Nanobody design against a SnoaL-like domain-containing protein from Eubacteriales

The binder covers a surface made of helical segments, an adjoining loop with an acidic side chain, and a stretch of β-strands rich in aromatic residues. The target is a SnoaL-like domain-containing protein from Eubacteriales, possibly just one domain of it, and the binder is a nanobody. All structures here are computed, and every verdict on binding comes from scoring those modelled interfaces, with nothing measured.

Target sequence: MWIGKNVKPESFAKAFFDAVAAQDAAALIGFFTPDASVRWHCTNECFTAAQYVLANCEYPGDWASEVEHVHSLEEQDLIITVARVWLRQEGRSFHVTSFFHMEGAQITSLDEYWGDDGDAPKWRQDMNIGAPIK

Starting nanobody: QVQLVESGGGLVQAGGSLRLSCAASGLTISTYAVGWFRQAPGKEREFVAAIARDGFTLYADSVKGRFTISRDNSKNTQYLQMNSLKPEDTAVYYCAAMTLGPAPSLPGEVYWGQGTQVTVSS

Computed backbone of the complex, before any changes:
């Protein structure tokens, strides 16, 4: 069982965000311990695993993800990721920073910080303060 | 015009069973996540059960093993079978059809029924 085994942090992150982009409710809930919680801090929301999966997986579209950074703090049972999640056709794109608190290969709690991707505001572009990252 | 109409609520003794139905018109339930929420007097609405668009079922811990959600796409109807009912299950039950996605800012779409009362006497 993928979820019930120790995995490398990079493989775990890829599998998790692949399930997010696929909107695969069965795979996603399988990452969590039964009493796990998920927190979306920017909206002050805490979910059970079932509530998180419902909140996350039910928006039709051609979703994609890319894991940009993975860090592991083994002594703290913590995996930290930065991923981009986006709709290929609609221009909606997000970055999320995620703190996965682990028990073995399963998540006991997940803290996430979501941000919308977009252009810098026109007034700041006009000041020419800041250059594009890409 | 989207309408969700619940039926099957009522008064039942503790340990008994009820089956709720939710018939949809104006939308095709197979293209939505569908589910049930409940609200007891003086309490906030709470999640009970849902079926994802891919058919996977989700349950609140308080109802696992006692409640079963299902749907019949040919009748555009979802069901909640409630067994081993407890007084704590007393609430107005609302069916819903919803789209929800990642990222808190993504706009969701939720259609609600009007609710059906379930009362479980001790």
């Amino acid at each position: 069982m993928w979820i019930g085994k120790n995995v490398k942090p990079e493989s775990f992150a890829k599998a998790f965000f692949d399930a997010v982009a696929a909107q695969d409710a069965a795979a996603l809930i399988g990452f969590f311990t039964p009493d796990a919680s998920v927190r979306w801090h920017c909206t002050n929301e805490c979910f059970t695993a079932a509530q998180y999966v419902l909140a996350n997986c039910e928006y039709p579209g051609d979703w994609a993800s890319e894991v940009e950074h993975v860090h592991s703090l083994e002594e703290q049972d913590l995996i930290i990721t930065v991923a981009r999640v986006w709709l290929r056709q609609e221009g909606r794109s997000f970055h999320v920073t995620s703190f996965f608190h682990m028990e073995g290969a399963q998540i006991t709690s997940l803290d996430e910080y979501w941000g919308d991707d977009g252009d810098a505001p026109k007034w700041r572009q006009d000041m020419n303060i800041g250059a594009p990252i890409k | 015009q989207v309408q969700l109409v619940e039926s099957g609520g009522g008064l039942v003794q503790a340990g008994g069973s009820l089956r709720l139905s939710c018939a949809a018109s104006g939308l095709t339930i197979s293209t939505y996540a569908v589910g049930w929420f409940r609200q007891a007097p003086g309490k906030e609405r709470e999640f009970v059960a849902a079926i994802a668009r891919d058919g996977f079922t989700l349950y609140a811990d308080s109802v696992k093993g006692r409640f079963t959600i299902s749907r019949d796409n040919s009748k555009n109807t979802q069901y909640l079978q409630m067994n081993s009912l407890k007084p704590e299950d007393t609430a107005v039950y609302y069916c819903a059809a919803m789209t929800l996605g990642p990222a808190p800012s993504l706009p969701g779409e939720v259609y609600w029924g009007q609710g059906t009362q379930v009362t479980v006497s001790s």

Residues are numbered sequentially along each chain, without an antibody numbering scheme. At the start, CDR2 lies across the target's helices and reaches its loop at C57 to P60. CDR3 runs alongside that same loop and continues onto the strands. Every edit is to the binder, and each candidate is built from and compared with the working design, the best one so far.

1. Once R53→W is made, the predicted interaction with the target is severely undermined. In CDR2, R53 forms a salt bridge with target E58 and hydrogen bonds to target Q23 and the backbone of C57. Tryptophan still rests against E58 and P60 and keeps the backbone hydrogen bond to E58, but the other polar links disappear. This site appears to need arginine's charge and hydrogen-bond donors, which bulk cannot replace. The starting nanobody remains the working design.

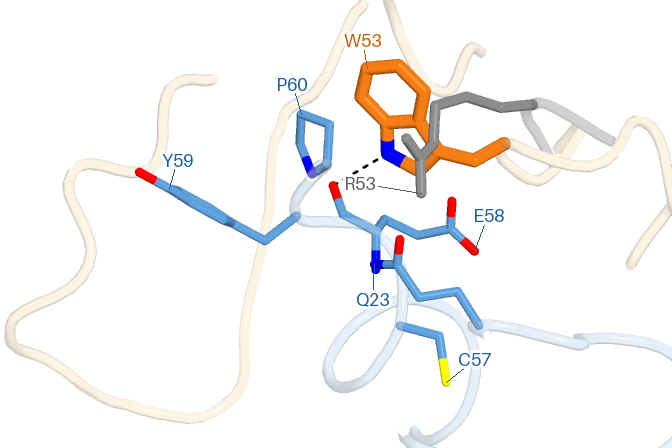
R53→W beside target Q23, C57, E58, Y59 and P60, with the old side chain gray, the new one orange and target residues blue. The close-ups each come from a single predicted structure, whose polar contacts are dashed; the description keeps to bonds found in a majority of the models.

2. The binder bearing V34→M and L100→I is predicted to stick to the target better than the working design. Position 34, in CDR1, has no stable target contact with either side chain. In CDR3, isoleucine does what leucine did, lying against target L54 and A55 while its backbone hydrogen bonds to those of E58 and Y59. The contacts do not explain the gain, and neither edit can be credited alone. Both are carried forward.

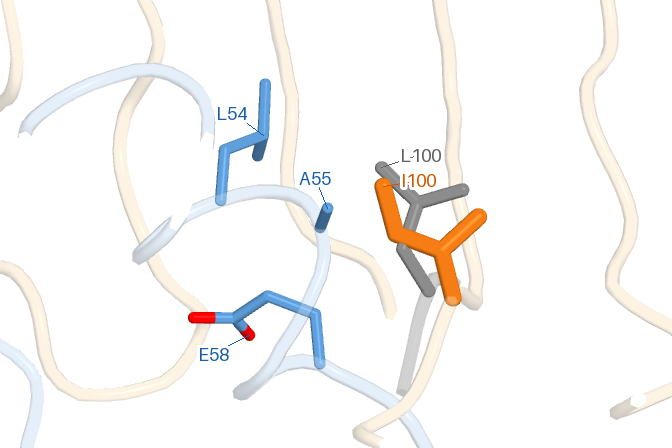
L100→I with target L54, A55 and E58.

3. When A103→T and L106→W are introduced into the working design, predicted binding declines sharply. On the target's strands, T103 keeps alanine's contacts with F94 and W114, reaches G115 and D116, and hydrogen bonds to D116. W106 adds a hydrogen bond to target Y59 but loses leucine's contact with W63. Farther away, CDR2 contacts shift and the binder's framework residue F47 comes off target Q51 and L54. The larger CDR3 side chains may change how the whole nanobody sits, at a cost the new bonds do not repay. Neither edit is kept.

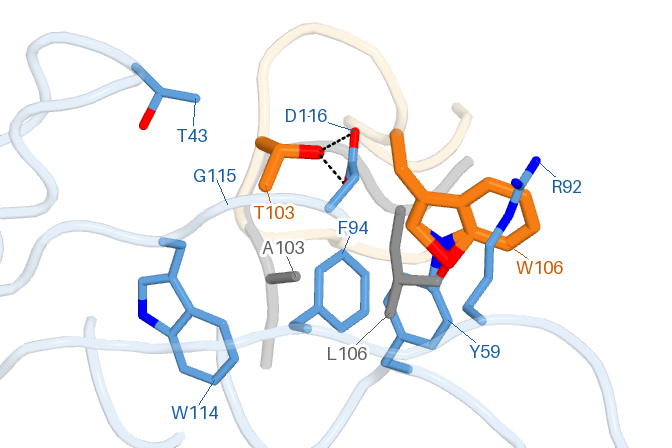
L106→W and A103→T with target Y59, R92, F94, W114 and D116.

4. T99→R, applied to this binder, yields a tighter binder in the prediction. This CDR3 position leans on target P60 before and after, and the only other contact change is that binder L106 leaves target R92. A positive charge could suit the neighborhood of target E58, but no new salt bridge appears, so the cause is uncertain. R99 joins the working design.

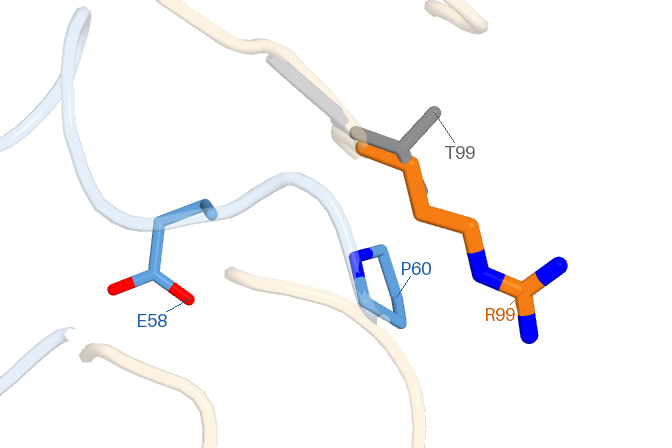
T99→R with target E58 and P60.

5. Once I100→R, P104→H and L106→V are made, the modelled interaction is badly weakened, and the binder cannot be placed reliably. In the working design, these CDR3 residues respectively meet target L54 and A55, target T43, and the aromatic group of Y59, W63 and F94. A charge on the nonpolar helix patch and a shorter side chain among the aromatics are both plausible liabilities, but the edits cannot be separated. All are discarded.

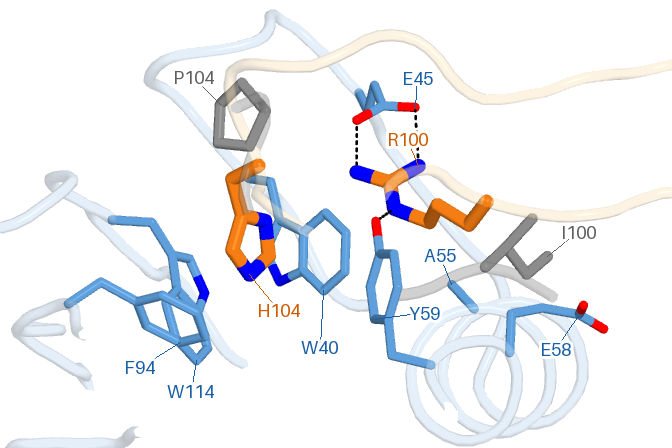
I100→R and P104→H with target W40, A55, E58, Y59, F94 and W114.

6. The binder bearing R53→F, F56→I and L106→I is expected to hold the target far less well than the working design. No trustworthy pose emerges, so only the old contacts can be read. Phenylalanine cannot supply R53's salt bridge to target E58, a likely cost given candidate 1. The edits also remove the CDR2 ring that covers target A25, A26 and I29, and move the branch point of the side chain facing target Y59, W63 and F94. The working design stands.

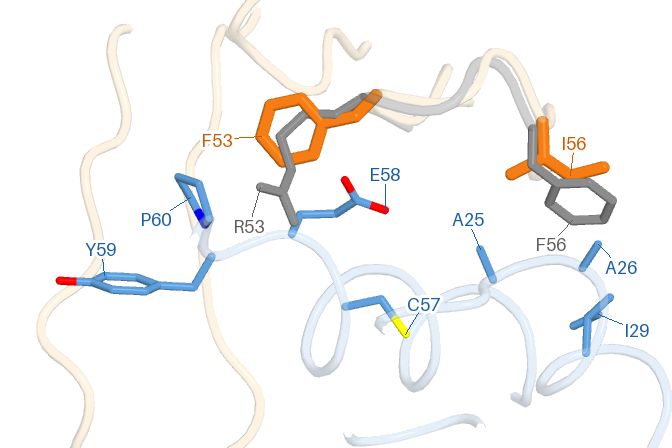
R53→F and F56→I with target A25, A26, I29, C57, E58 and P60.

7. When I100→L and P104→A are introduced, predicted binding holds about steady. Leucine reproduces isoleucine's packing on target L54 and A55 and its backbone bonds to E58 and Y59. Alanine only grazes target T43, where proline sat firmly. Unless the edits offset each other, this suggests that either aliphatic residue serves at 100 and that the T43 contact contributes little. With no gain, the working design keeps I100 and P104.

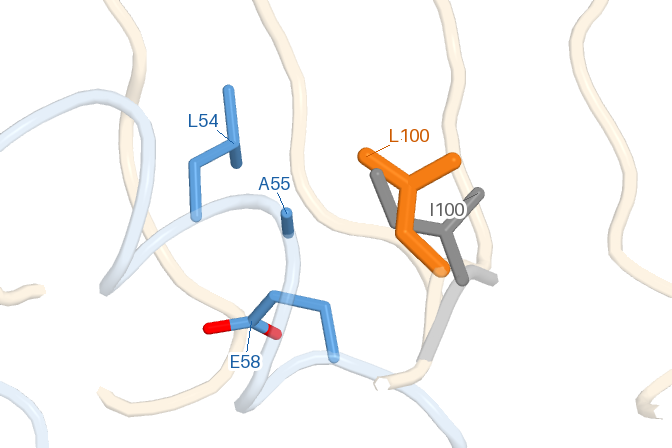
I100→L with target L54, A55 and E58.

8. A52→L, D54→S and I100→L together yield a binder predicted to be tighter. In CDR2, A52 scarcely reaches target E58, whereas leucine packs against it. Binder D54 sits near the like charge of target D24, and serine removes that pairing without making a lasting contact of its own. Binder L58 also gains a contact with target I29, while position 100 keeps its interactions. Closer packing and less repulsion in CDR2 are reasonable explanations, though no edit is isolated. All three are carried forward.

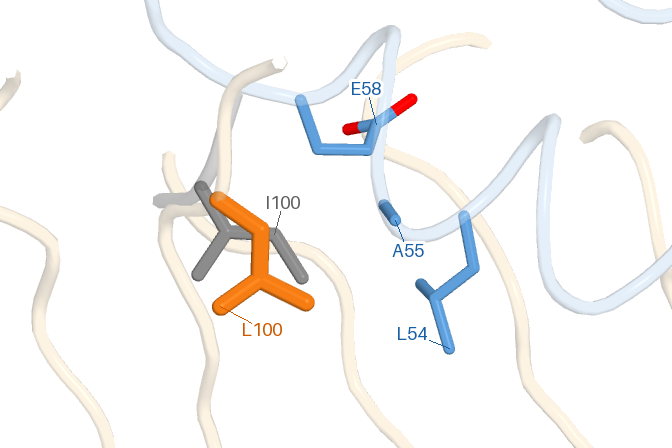
The I100→L edit of this candidate, with target L54, A55 and E58.

9. Once F56→Q, L58→K and S105→F are made, the computed interaction deteriorates greatly, with no dependable pose. Binder F56 and L58 cover a nonpolar helical patch that includes target A25, A26, I29, A50, V53 and L54, an unlikely home for an amide and a charge. In CDR3, phenylalanine lacks the hydroxyl with which S105 can hydrogen bond to target D116. Any of these mismatches could contribute, and none of the edits is retained.

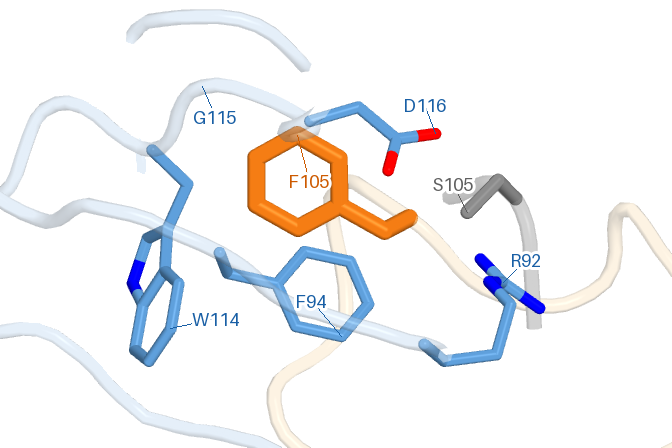
S105→F with target R92, F94, W114, G115 and D116.

10. The binder bearing R53→F and S105→T is predicted to stick much more weakly than the working design. F53 merely packs on target E58, with the salt bridge, hydrogen bonds and P60 contact all gone. T105 still hydrogen bonds to target D116 but loses serine's backbone bond to R92, and binder P102 shifts from target W40 and N56 toward W63. The loss at 53 echoes candidate 1, although threonine may share the blame. Both edits are dropped.

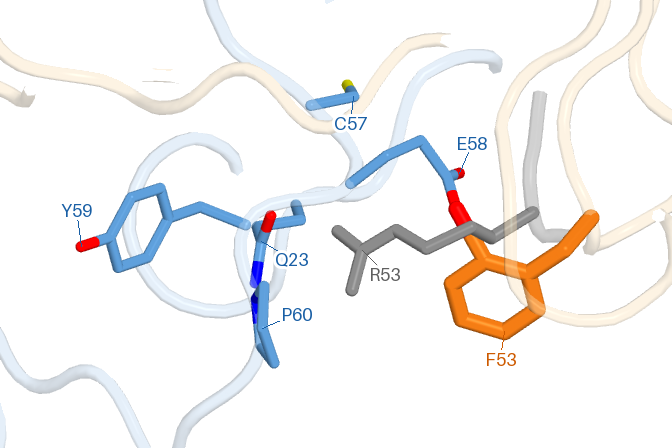
R53→F with target Q23, C57, E58, Y59 and P60.

11. When L58→S and L100→Q are introduced, predicted binding falls steeply, and the modelled placement is unreliable. These binder leucines, from CDR2 and CDR3, both rest on target L54 and between them also cover I29, A50, V53 and A55. Polar replacements probably give up much of the hydrophobic burial along this helix. The working design keeps both leucines.

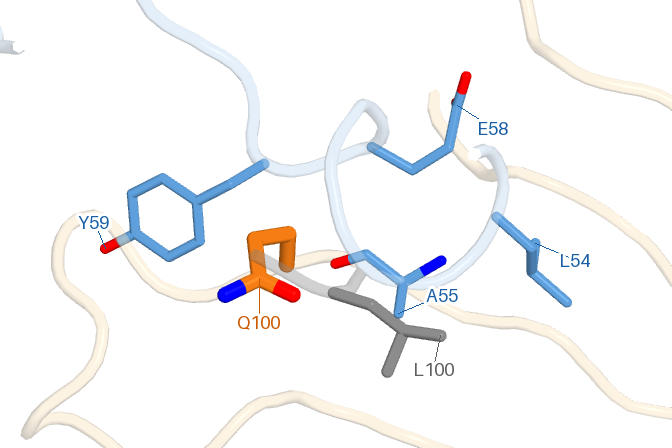
L100→Q, with the variant overlaid on the working design's pose, near target L54, A55, E58 and Y59.

12. L58→V, L100→Y and A103→N yield a far looser binder in the model. The shorter V58 only brushes target A50 and V53 and loses I29 and L54. Y100 stays on target L54 and A55, but its backbone bond to E58 goes, as does the one between binder G101 and target A55. N103 keeps target F94 and adds a hydrogen bond to D116, which, as in candidate 3, does not rescue the combination. Thinner helix packing and a disturbed CDR3 backbone may both matter. The edits are set aside.

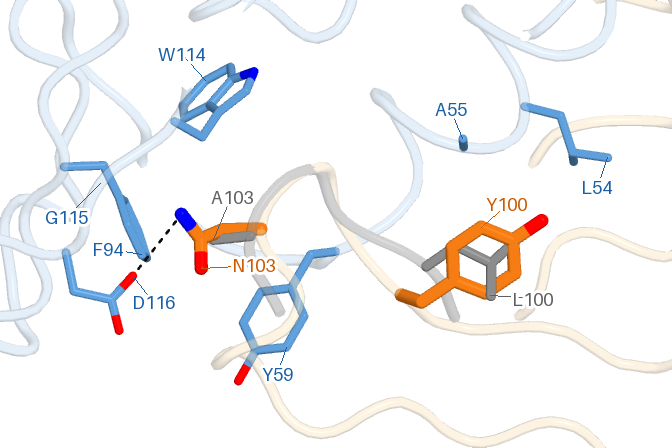
L100→Y and A103→N with target L54, A55, Y59, F94 and D116.

13. Once A50→M and S105→T are made, the predicted interaction is heavily undermined. Binder position 50, in CDR2, touches target L54 either way, so methionine's extra length finds no new partner. T105 again keeps the bond to target D116 and loses the backbone bond to R92. Binder P102 again moves from target W40 toward W63, and binder L58 leaves target I29. The resemblance to candidate 10 suggests that threonine's added methyl disturbs the loop, but it is never tested alone. Neither edit stays.

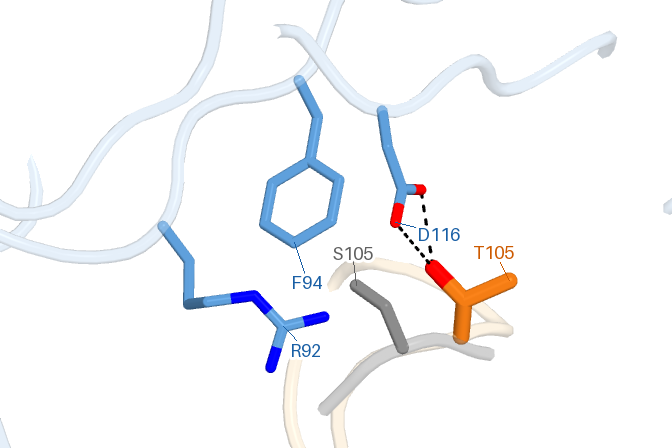
S105→T with target R92, F94 and D116.

14. The binder bearing P102→K is expected to stick far worse than the working design. Lysine preserves proline's contacts with target W40, N56 and W114 and adds a hydrogen bond to the N56 backbone. However, neighboring G101 loses its backbone bond to target A55, and binder L58 loses target I29. Proline's ring probably holds CDR3 in shape, and a charged chain may be poorly accommodated beside the target's tryptophans. P102 stays.

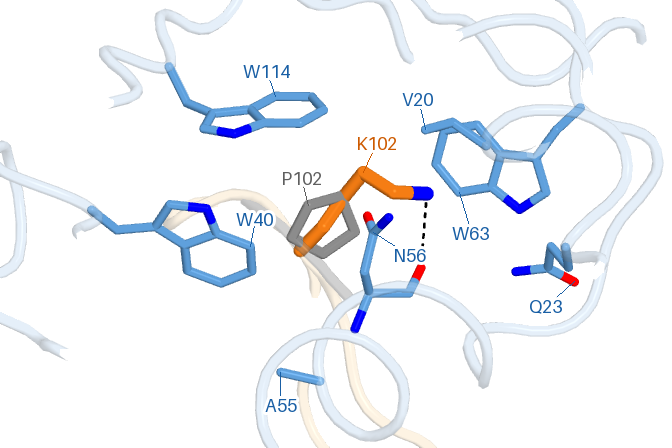
P102→K with target W40, A55, N56, W63 and W114.

15. When L100→W is introduced, computed binding drops markedly. Locally, tryptophan keeps the packing on target L54 and A55 and the backbone bonds to E58 and Y59, and even adds a hydrogen bond to the L54 backbone. Elsewhere, binder S105 loses its bond to target R92, binder L58 leaves target I29, and the CDR3 contacts with the target's tryptophans rearrange. The ring seems to fit only by displacing other parts of the interface. The edit is not kept.

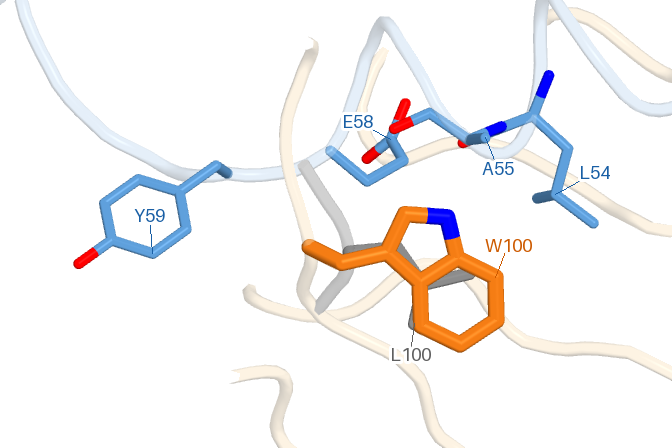
L100→W with target L54, A55, E58 and Y59.

16. L100→F and P104→G, applied together, yield a binder predicted to be much looser. F100 retains leucine's contacts, but the bond from binder G101 to target A55 and the packing of binder L58 on target I29 are lost. G104 leaves target T43 and probably makes CDR3 more flexible. Every aromatic tried at 100 accompanies a large decline, which points toward crowding, though glycine may contribute here. The working design is unchanged.

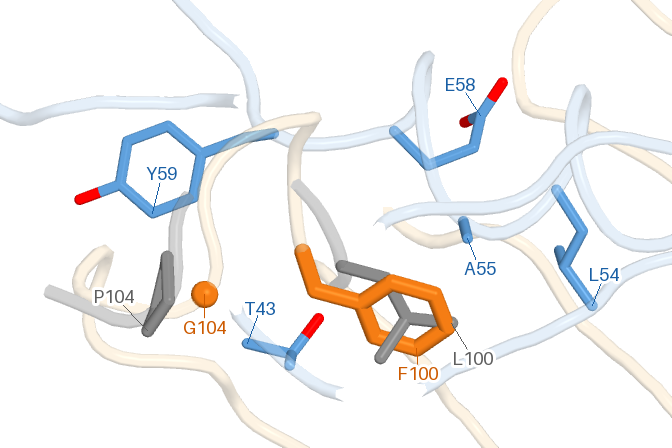
L100→F and P104→G with target T43, L54, A55, E58 and Y59.

17. Once A33→I, L52→N and L106→Y are made, the predicted interaction is greatly weakened, and no convincing pose is found. Binder A33, in CDR1, and L52 both pack on target E58, so a bulkier residue at one and a polar residue at the other may upset that fit. Tyrosine may also be too large for L106's place among target Y59, W63, R92 and F94. The individual effects are unresolved, and the edits are discarded.

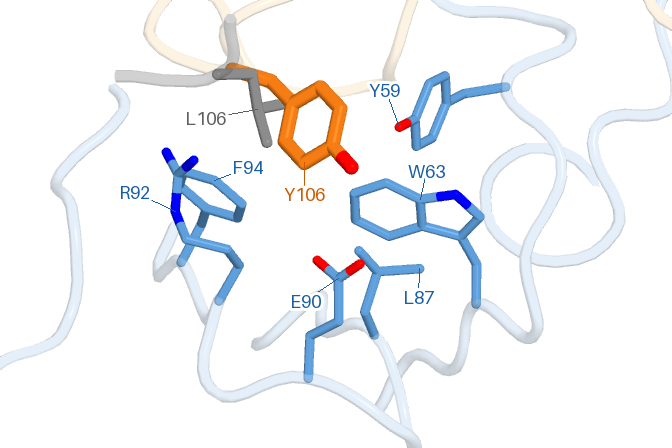
L106→Y with target Y59, W63, L87, E90, R92 and F94.

The best design overall is candidate 8, which carries V34→M, A52→L, D54→S and T99→R, with position 100 back at its original leucine. It is predicted to bind far better than the starting nanobody, and its interface is modelled with confidence.

Final nanobody: QVQLVESGGGLVQAGGSLRLSCAASGLTISTYAMGWFRQAPGKEREFVAAILRSGFTLYADSVKGRFTISRDNSKNTQYLQMNSLKPEDTAVYYCAAMRLGPAPSLPGEVYWGQGTQVTVSS

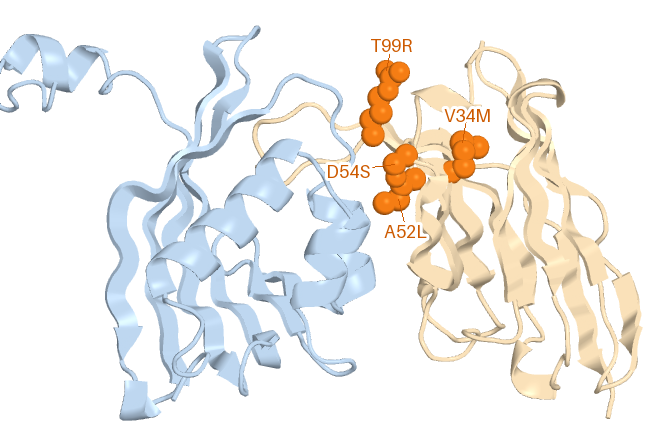
The whole final complex, with the target pale blue, the binder pale orange and the side chains that differ from the start as orange spheres.

Around the target's E58 loop, the predictions favor arginine at binder position 53 for its salt bridge and hydrogen bonds, with A33 and L52 packed against E58 and R99 beside target P60. Aromatic replacements at 53 fare badly. A neutral residue at binder 54 avoids the charge of target D24, although that edit, like L52 and M34, is supported only in combination.

On the helices, they favor nonpolar cover from binder F56, L58 and a leucine or isoleucine at 100, with the backbone of 100 and G101 bonded to target E58, Y59 and A55. Candidates with polar or charged residues at 56, 58 or 100, or aromatic ones at 100, all do much worse.

Toward the strands, they favor a compact CDR3: P102 against the target's tryptophans, a small A103, S105 bonded to target R92 and D116, and L106 among the aromatics. Binder position 104 appears to tolerate alanine. The main thing to avoid is extra bulk that gains a local hydrogen bond while disturbing the backbone bonds and packing around it.